# Shaping a helical binder for a protein-tyrosine-phosphatase

How does a small helical protein grip a surface that is oily in some places and charged in others? Nonpolar side chains gain from being covered, while polar groups give up water and need a partner in return. This site, on a protein-tyrosine-phosphatase from Bdelloidea, poses both problems: it combines a methionine-rich helical surface with loops carrying acidic and aromatic residues.

Target sequence: MNSAAMANLNRMTFLMSISEITPQIFISGQMAATLEQVHKLGITYILNVAVESSAIVYPKHVKLEKFEISDFPTTPISNYFHTLTDKMHAHLNANKQHKVLVHCMAGISRSTTIVIAYLMRYLNLSLRDAYLLCKRHRPICFPNLGFWNQLISYEFQLKRENSVKIN

Starting binder, 85 residues long: DEVDELLEEVKEIRKELEEGYAELMAKAKSKQKKKKLKEMFDLLFENIEEIFEALEEVEDDEEIEEIKEHLKLVKKMFNYIKKVY

A model of the two together, with the target as the first chain:
Amino acid sequence: MNSAAMANLNRMTFLMSISEITPQIFISGQMAATLEQVHKLGITYILNVAVESSAIVYPKHVKLEKFEISDFPTTPISNYFHTLTDKMHAHLNANKQHKVLVHCMAGISRSTTIVIAYLMRYLNLSLRDAYLLCKRHRPICFPNLGFWNQLISYEFQLKRENSVKIN
Amino acid sequence: DEVDELLEEVKEIRKELEEGYAELMAKAKSKQKKKKLKEMFDLLFENIEEIFEALEEVEDDEEIEEIKEHLKLVKKMFNYIKKVY
Repeated sequence: MNSAAMANLNRMTFLMSISEITPQIFISGQMAATLEQVHKLGITYILNVAVESSAIVYPKHVKLEKFEISDFPTTPISNYFHTLTDKMHAHLNANKQHKVLVHCMAGISRSTTIVIAYLMRYLNLSLRDAYLLCKRHRPICFPNLGFWNQLISYEFQLKRENSVKIN
Repeated sequence: DEVDELLEEVKEIRKELEEGYAELMAKAKSKQKKKKLKEMFDLLFENIEEIFEALEEVEDDEEIEEIKEHLKLVKKMFNYIKKVY
């Protein structure tokens, strides 16, 4: 099987799997976000960030929130960055055993964008390093061009905020 | 023989994908759903073409099993799309 064929098979495989980005942060599409997988991985909080996906019913100990975000370059996903990263941080900081799954329909653009925003804000990674971390663990991660531009702006925002506050 | 049977199965699945795509695109109400359907089906069609190419070059039973596993993933993804959309 040649390189191109292997790459295409891997893309389909990742669409059907949950990827561990850190020991506590996971990305997937909706296909992989099954009761079985959520239970197996010990996921305790699910952020569904896709307007077109339907919620799966999970056991009561799993916190579920849905945010209806479209995957178009013009979608103002940056309006969610502070709210969603705060929700993720509150849950993950409360218990080291807590785990967050951020999923959209395919686990490529919207969920990746939110996780990168979190990695930048709370783990102090550069945009480049946050993206490379996601890409290393889930090679299909690829924010759309508009989301990428919004992440660039967010990185600048965080740097300026940190410089003023560190003073 | 086994290759010929698998080839006929792959041809049938490709027809089912074409029909399913047309039906689901006609039914989709939103721009976002249409966008995601196209992306998912483009990937399914790419994988079907690779399966055809692999069948033309198949040499042993291990390669046949790899092709069968690949086709199973295509079918699983297609069935999921039909269920959700």

All structures and binding outcomes here come from prediction, not from experiment. Each step mutates the parent sequence, meaning the best design so far, and is compared with it. The binder faces the target mainly through its second and third helices.

## Step 1

Does changing leucine 43 to methionine and glutamate 46 to tyrosine leave predicted binding intact? No, the pair impairs it.

In the parent sequence, both sit on the second helix: Leu43 rests against the target's Arg11, Met12 and Leu15, and Glu46 forms a salt bridge with Arg11. The variant cannot be placed reliably on the target. Losing the charge pair or reshaping the nonpolar contact could be responsible, and the two effects cannot be separated. Both mutations are dropped.

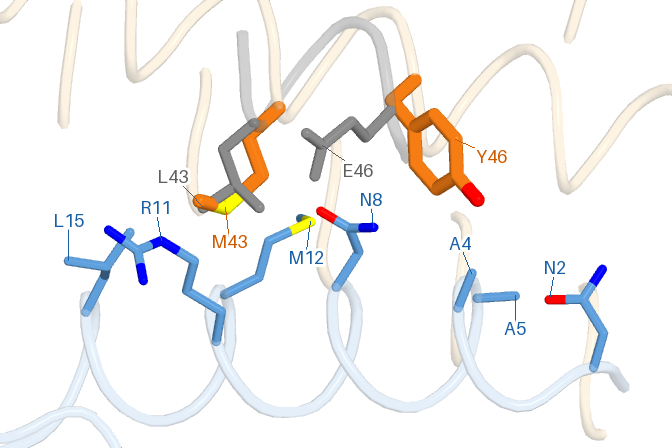
Leucine 43 to methionine and glutamate 46 to tyrosine near the target's Asn8, Arg11, Met12 and Leu15, with old side chains gray, new ones orange and target residues blue. In every panel, a dashed line is a polar contact in that particular model; the discussion ignores those that don't recur across predictions.

## Step 2

Will lysine 35 to arginine let the binder engage the target more strongly? No, less strongly, according to the prediction.

Lys35, on the second helix, makes a salt bridge with the target's Asp71, hydrogen bonds to that residue's backbone and lies against Phe72. With arginine, no dependable arrangement of the complex emerges. The charge is unchanged, so the broader guanidinium group may be a poor fit. Lys35 stays.

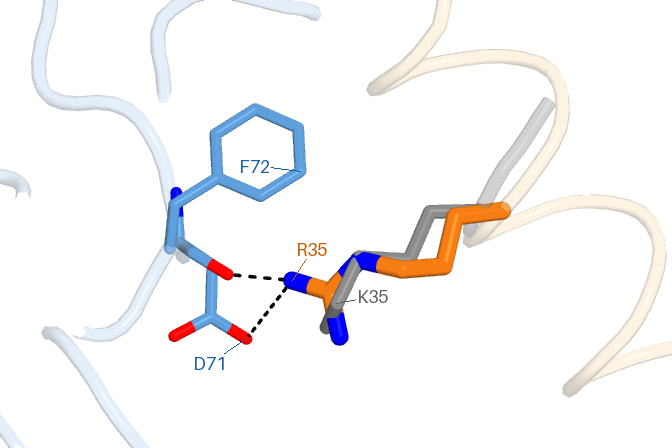
Lysine 35 to arginine beside the target's Asp71 and Phe72.

## Step 3

Is the lysine 35 to leucine variant predicted to improve on the parent sequence? No, the two are roughly equal.

Leucine gives up both polar links to the target's Asp71 but still touches Phe72. This suggests that the salt bridge is dispensable when a suitably sized hydrocarbon chain covers the ring. With no gain, leucine is not adopted.

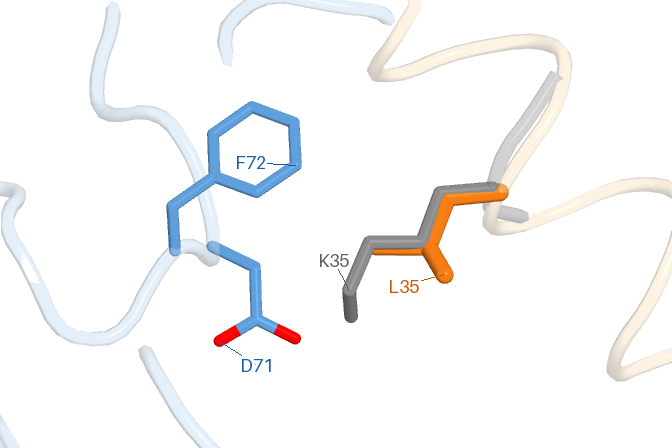
Lysine 35 to leucine, shown with Asp71 and Phe72 of the target.

## Step 4

Consider tyrosine 80 to aspartate. Does it raise, lower or preserve predicted binding? It lowers it.

From the third helix, Tyr80 leans on the target's Gln30 and Met31 and hydrogen bonds to the Met31 backbone. The aspartate variant has no well-defined binding position. A short, charged side chain probably cannot replace the ring's broad surface and is costly to bury beside methionine. Tyr80 is retained.

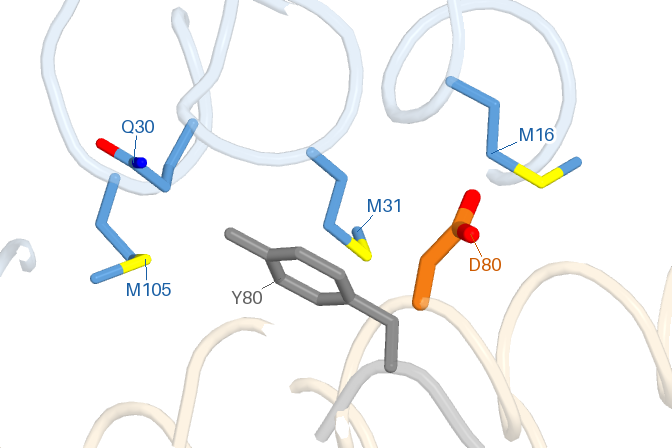
Tyrosine 80 to aspartate near the target's Met16, Gln30, Met31 and Met105.

## Step 5

True or false: leucine 73 to tyrosine makes the design a weaker binder? True, it is predicted to be weaker.

Leu73, on the third helix, meets the target's Met12 and Met16. With tyrosine, the binder's placement becomes uncertain. One plausible cause is the hydroxyl, which would add length and polarity among nonpolar neighbors. The mutation is discarded.

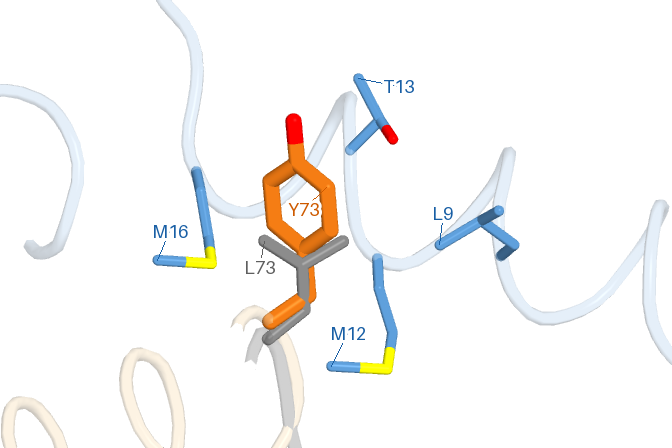
Leucine 73 to tyrosine alongside the target's Leu9, Met12, Thr13 and Met16.

## Step 6

How does asparagine 47 to glutamine change predicted binding? It erodes it.

Asn47, on the second helix, sits against the target's Met12. Glutamine offers the same amide one carbon farther out, yet yields no trustworthy model of the complex. Space may be tight where these helices meet. The parent sequence stands.

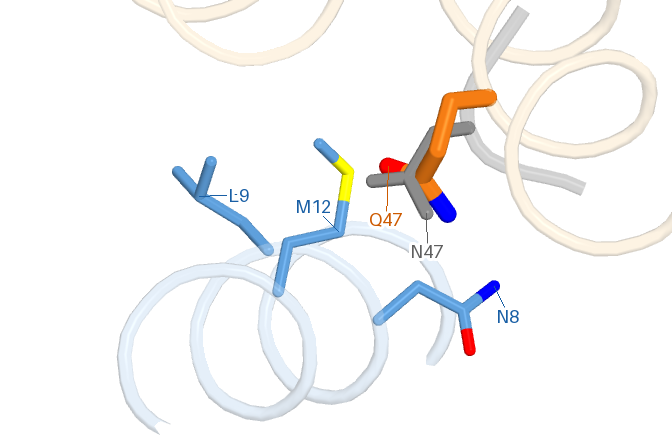
Asparagine 47 to glutamine facing the target's Asn8, Leu9 and Met12.

## Step 7

Does lysine 35 to phenylalanine leave predicted binding intact? No, it impairs it.

The mutation removes the binder's links from this position to the target's Asp71 and offers a ring to Phe72, but the binder finds no convincing position. Leucine loses the same charge without harm, so shape is the likelier problem: both arginine and phenylalanine end in wide, flat groups. Lys35 remains.

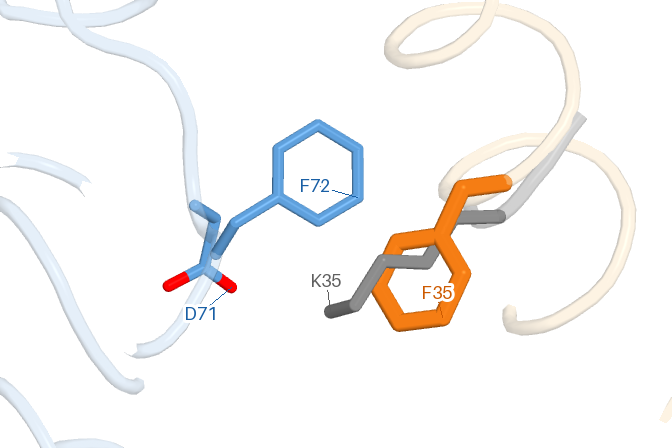
Lysine 35 to phenylalanine next to the target's Asp71 and Phe72.

## Step 8

Will methionine 40 to phenylalanine let the binder engage the target more strongly? Yes, far more strongly, by prediction.

Met40, on the second helix, touches only the target's Met105. Phe40 reaches Leu15, Met31, Met105 and Ala106, apparently filling a nonpolar hollow between the target's helices and a loop. Elsewhere, the binder's Gln32 gains a hydrogen bond to Glu52, Lys36 meets Met105, and Met77 meets Met16, suggesting that the whole interface seats more closely. Phe40 enters the parent sequence.

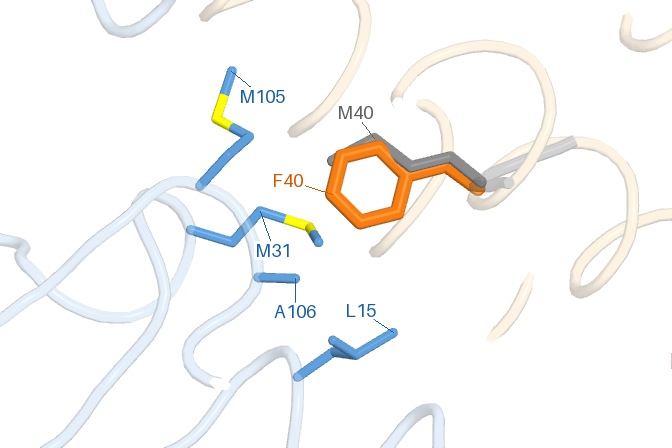
Methionine 40 to phenylalanine among the target's Leu15, Met31, Met105 and Ala106.

## Step 9

Is a variant with lysine 36 to arginine and valine 84 to asparagine predicted to be an improvement? No, it is a large setback.

On the second helix, Lys36 pairs with the target's Asp71 and touches Met105, but lies near the positive Arg110. Arg36 adds a salt bridge to Glu52 and contact with Ala106, while still facing that like charge. On the third helix, Val84 rests on the target's Gln30 and Met105, whereas Asn84 only grazes Ser54. The binder also loses the hydrogen bond from Gln32 to Glu52 and the contacts of Met77 and Tyr80 with Met16.

An extra salt bridge is thus no guarantee of a gain, though neither mutation can be blamed alone. Both are dropped.

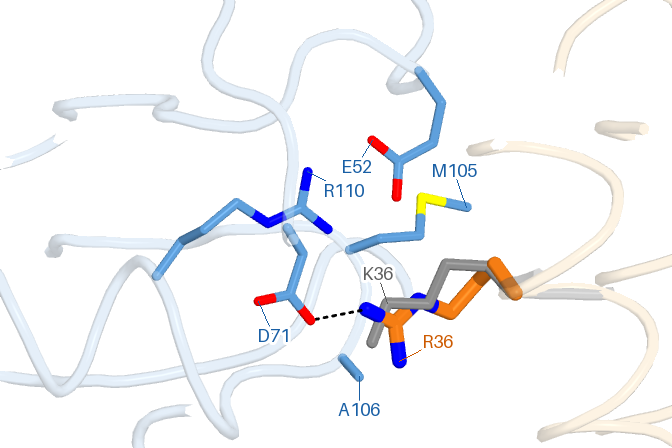
Lysine 36 to arginine with the target's Glu52, Asp71, Met105, Ala106 and Arg110.

## Step 10

Consider glutamate 39 to lysine. Does it raise, lower or preserve predicted binding? It lowers it sharply.

Neither side chain at this second-helix position keeps steady contact with the target, so the contacts do not explain the result. Reversing the charge might disturb the lysine-rich stretch of the binder nearby, but that is conjecture. Glu39 stays.

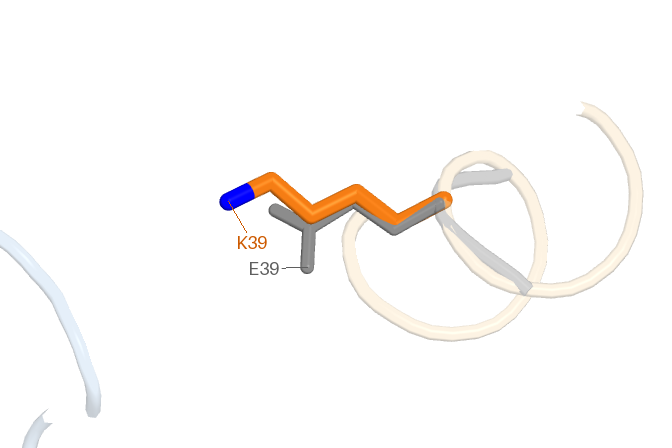
Glutamate 39 to lysine, with no target residue close enough to draw.

## Step 11

True or false: asparagine 47 to serine makes the design a weaker binder? False, it is predicted to be stronger.

Asn47 now presses on the target's Asn8 and Met12, which the smaller serine only brushes. The binder's Glu50 shifts its hydrogen bond from Asn8 to Asn2, His70 gains contact with Ala5, and Leu73 with Met12. Together with the glutamine result, this suggests that less bulk here lets neighboring residues settle against the target. Ser47 is carried forward.

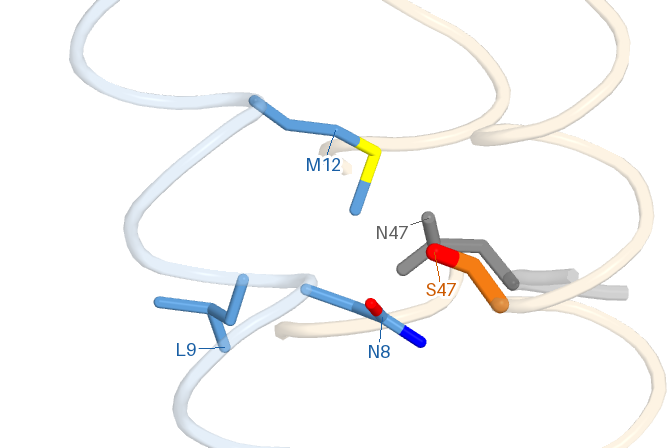
Asparagine 47 to serine opposite the target's Asn8, Leu9 and Met12.

## Step 12

How does leucine 73 to phenylalanine change predicted binding? It leaves it much as it is.

Leu73 now touches the target's Leu9, Met12 and Met16; phenylalanine keeps these and adds Thr13, without clear benefit. A ring can therefore be accommodated. That points to the hydroxyl as tyrosine's problem in step 5, although the parent sequence has changed since then. Leu73 is kept.

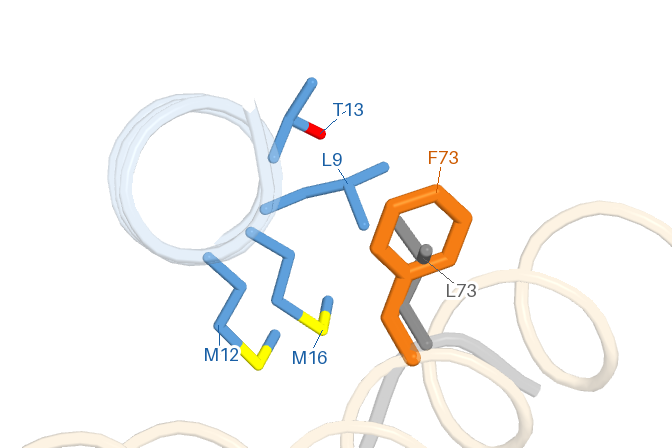
Leucine 73 to phenylalanine against the target's Leu9, Met12, Thr13 and Met16.

## Step 13

Does histidine 70 to valine leave predicted binding intact? Yes, essentially untouched.

His70, on the third helix, lies against the target's Ala5 and Leu9. Valine makes only glancing contact with Met1, Leu9 and Met12, and the binder's Glu50 returns its hydrogen bond from Asn2 to Asn8. This edge of the interface seems able to rearrange at little cost. The parent sequence keeps His70.

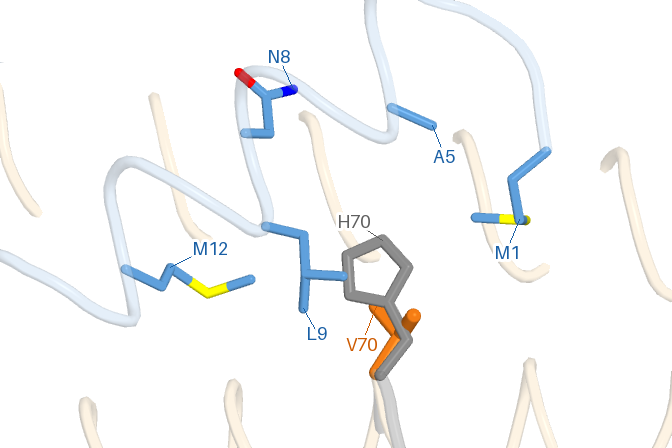
Histidine 70 to valine near the target's Met1, Ala5, Asn8, Leu9 and Met12.

## Step 14

Will leucine 43 to serine let the binder engage the target more strongly? No, predicted engagement is far weaker.

Leu43 covers the target's Asn8, Arg11 and Met12, which serine scarcely reaches. The binder's Phe40 also loses Leu15, and Met77 loses Met16. New contacts, including a hydrogen bond from Ser47 to the target's Asn8, do not compensate. Unlike position 47, this position appears to need nonpolar bulk to support the surrounding packing. Leu43 stays.

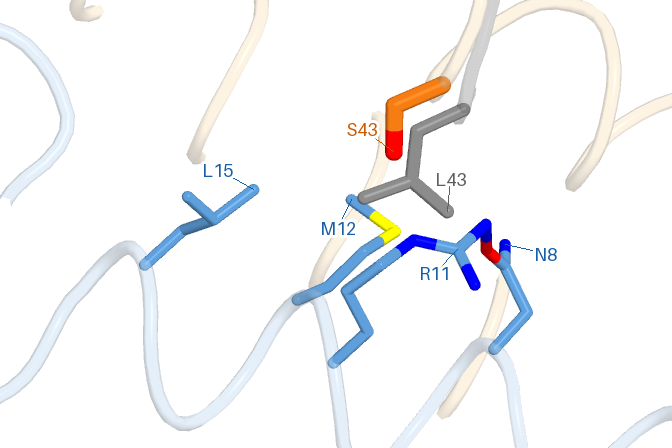
Leucine 43 to serine beside the target's Asn8, Arg11, Met12 and Leu15.

## Step 15

Is a variant with glutamine 32 to methionine and lysine 36 to methionine predicted to improve on the parent sequence? Yes, it is an improvement.

Gln32, on the second helix, contacts the target's Val51, Glu52, Asp71 and Phe72, hydrogen bonding to Glu52 and the Asp71 backbone. Met32 forfeits those bonds but keeps the neighbors and adds Ser70. Met36 gives up the salt bridge to Asp71, removes the like charge near Arg110, and lies against Glu52 and Met105.

Flexible nonpolar chains may suit these loops better than polar groups that must shed water, and relief of repulsion may help. The gain belongs to the pair, and both are carried forward.

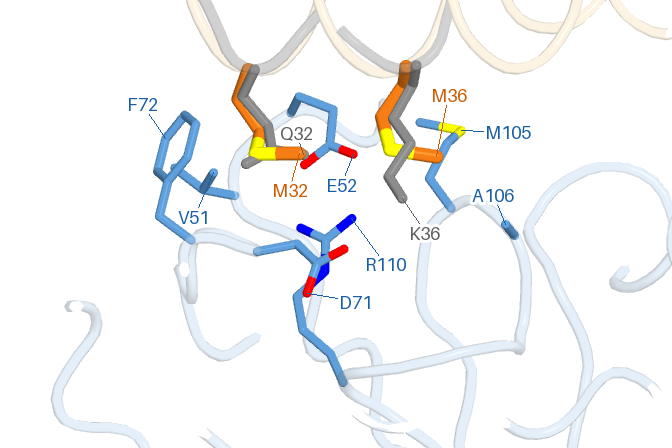
Glutamine 32 to methionine and lysine 36 to methionine among the target's Val51, Glu52, Asp71, Phe72, Met105, Ala106 and Arg110.

## Step 16

Consider tyrosine 80 to tryptophan. Does it raise, lower or preserve predicted binding? It preserves it.

Tyr80 now rests on the target's Met16 and Met31, while tryptophan meets Gln30, Met31 and Met105. Other contacts shift too: the binder's Lys76 gains Met31, but Phe40 loses Leu15 and Met31. The larger ring seems to redistribute packing without improving it. Tyr80 remains.

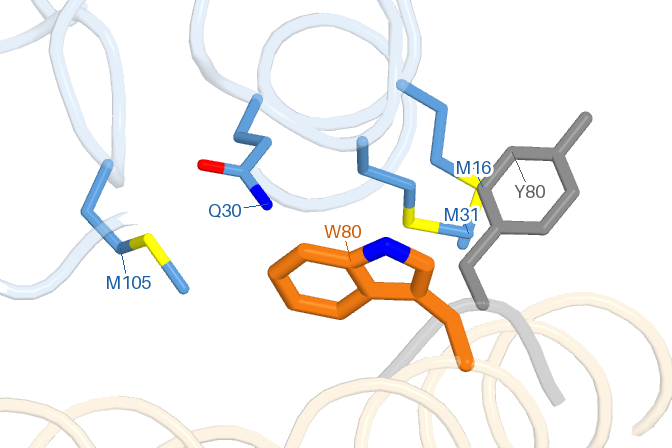
Tyrosine 80 to tryptophan with the target's Met16, Gln30, Met31 and Met105.

## Step 17

True or false: phenylalanine 40 to glutamine with glutamate 46 to threonine makes the design a weaker binder? True, it is predicted to be much weaker.

Phe40 occupies the hollow formed by the target's Leu15, Met31, Met105 and Ala106, and Glu46 now touches Asn8. The variant cannot be positioned with any certainty. Given step 8, replacing the ring with a polar amide is a likely contributor, but threonine's share is unknown. Neither mutation is kept.

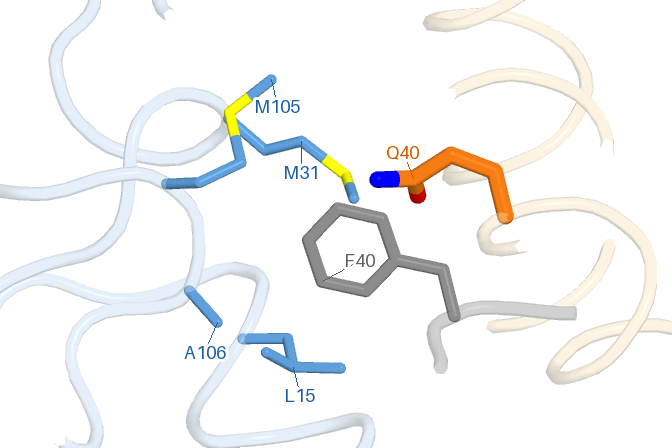
Phenylalanine 40 to glutamine and glutamate 46 to threonine, with the target's Leu15, Met31, Met105 and Ala106.

## Step 18

How does glutamate 57 to aspartate change predicted binding? It leaves it about the same.

Neither side chain at this second-helix position holds a lasting contact with the target. Shortening it while keeping its charge plausibly leaves the interface alone. Glu57 stays.

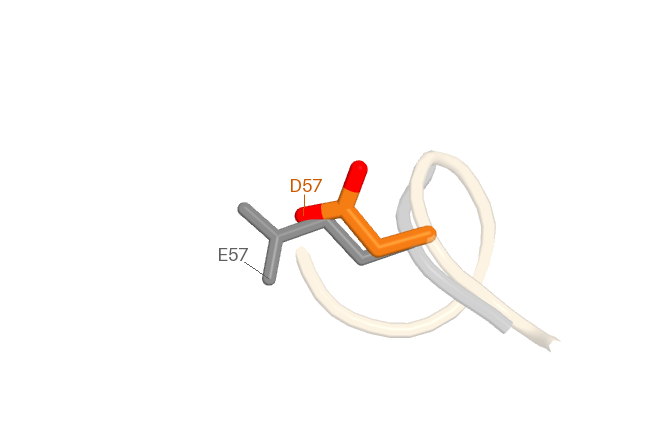
Glutamate 57 to aspartate, with no target residue within drawing range.

## The resulting design

The best design carries glutamine 32 to methionine, lysine 36 to methionine, methionine 40 to phenylalanine and asparagine 47 to serine. It is predicted to bind far better than the starting binder, with a confidently modelled interface.

Final sequence: DEVDELLEEVKEIRKELEEGYAELMAKAKSKMKKKMLKEFFDLLFESIEEIFEALEEVEDDEEIEEIKEHLKLVKKMFNYIKKVY

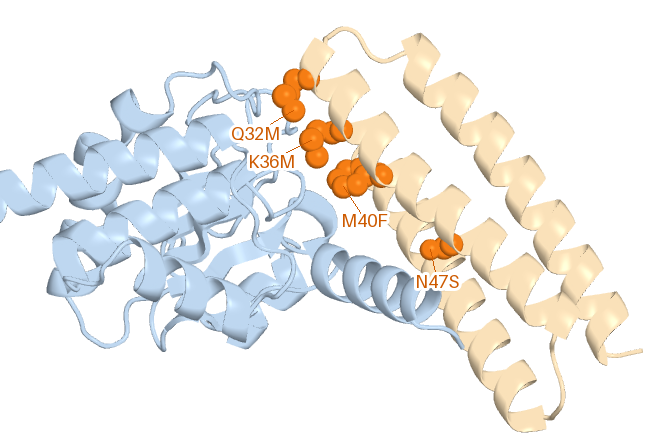
The whole final complex, with the target pale blue, the binder pale orange and side chains that differ from the start as orange spheres.

## What this target wants from a binder

The predictions favor a nonpolar center. Binder Phe40 fills the space among the target's Leu15, Met31, Met105 and Ala106, while Leu43 covers Asn8, Arg11 and Met12. A small residue at 47 appears to let that surface fit closely.

On the binder's third helix, Leu73, Val74 and Met77 cover the target's methionine-rich surface, although mutations at 74 and 77 are untested. Position 73 accepts leucine or phenylalanine, position 80 accepts tyrosine or tryptophan, and position 70 is more forgiving of lost contact.

At the target's loops around Glu52, Asp71 and Phe72, the predictions favor methionines together at binder positions 32 and 36, with lysine or leucine at 35. Close packing seems to matter more here than extra charge pairs.

They disfavor arginine or phenylalanine at 35, serine at 43, glutamine at 47, tyrosine at 73 and aspartate at 80. They also disfavor lysine at 39, a reminder that a residue can matter without steadily touching the target.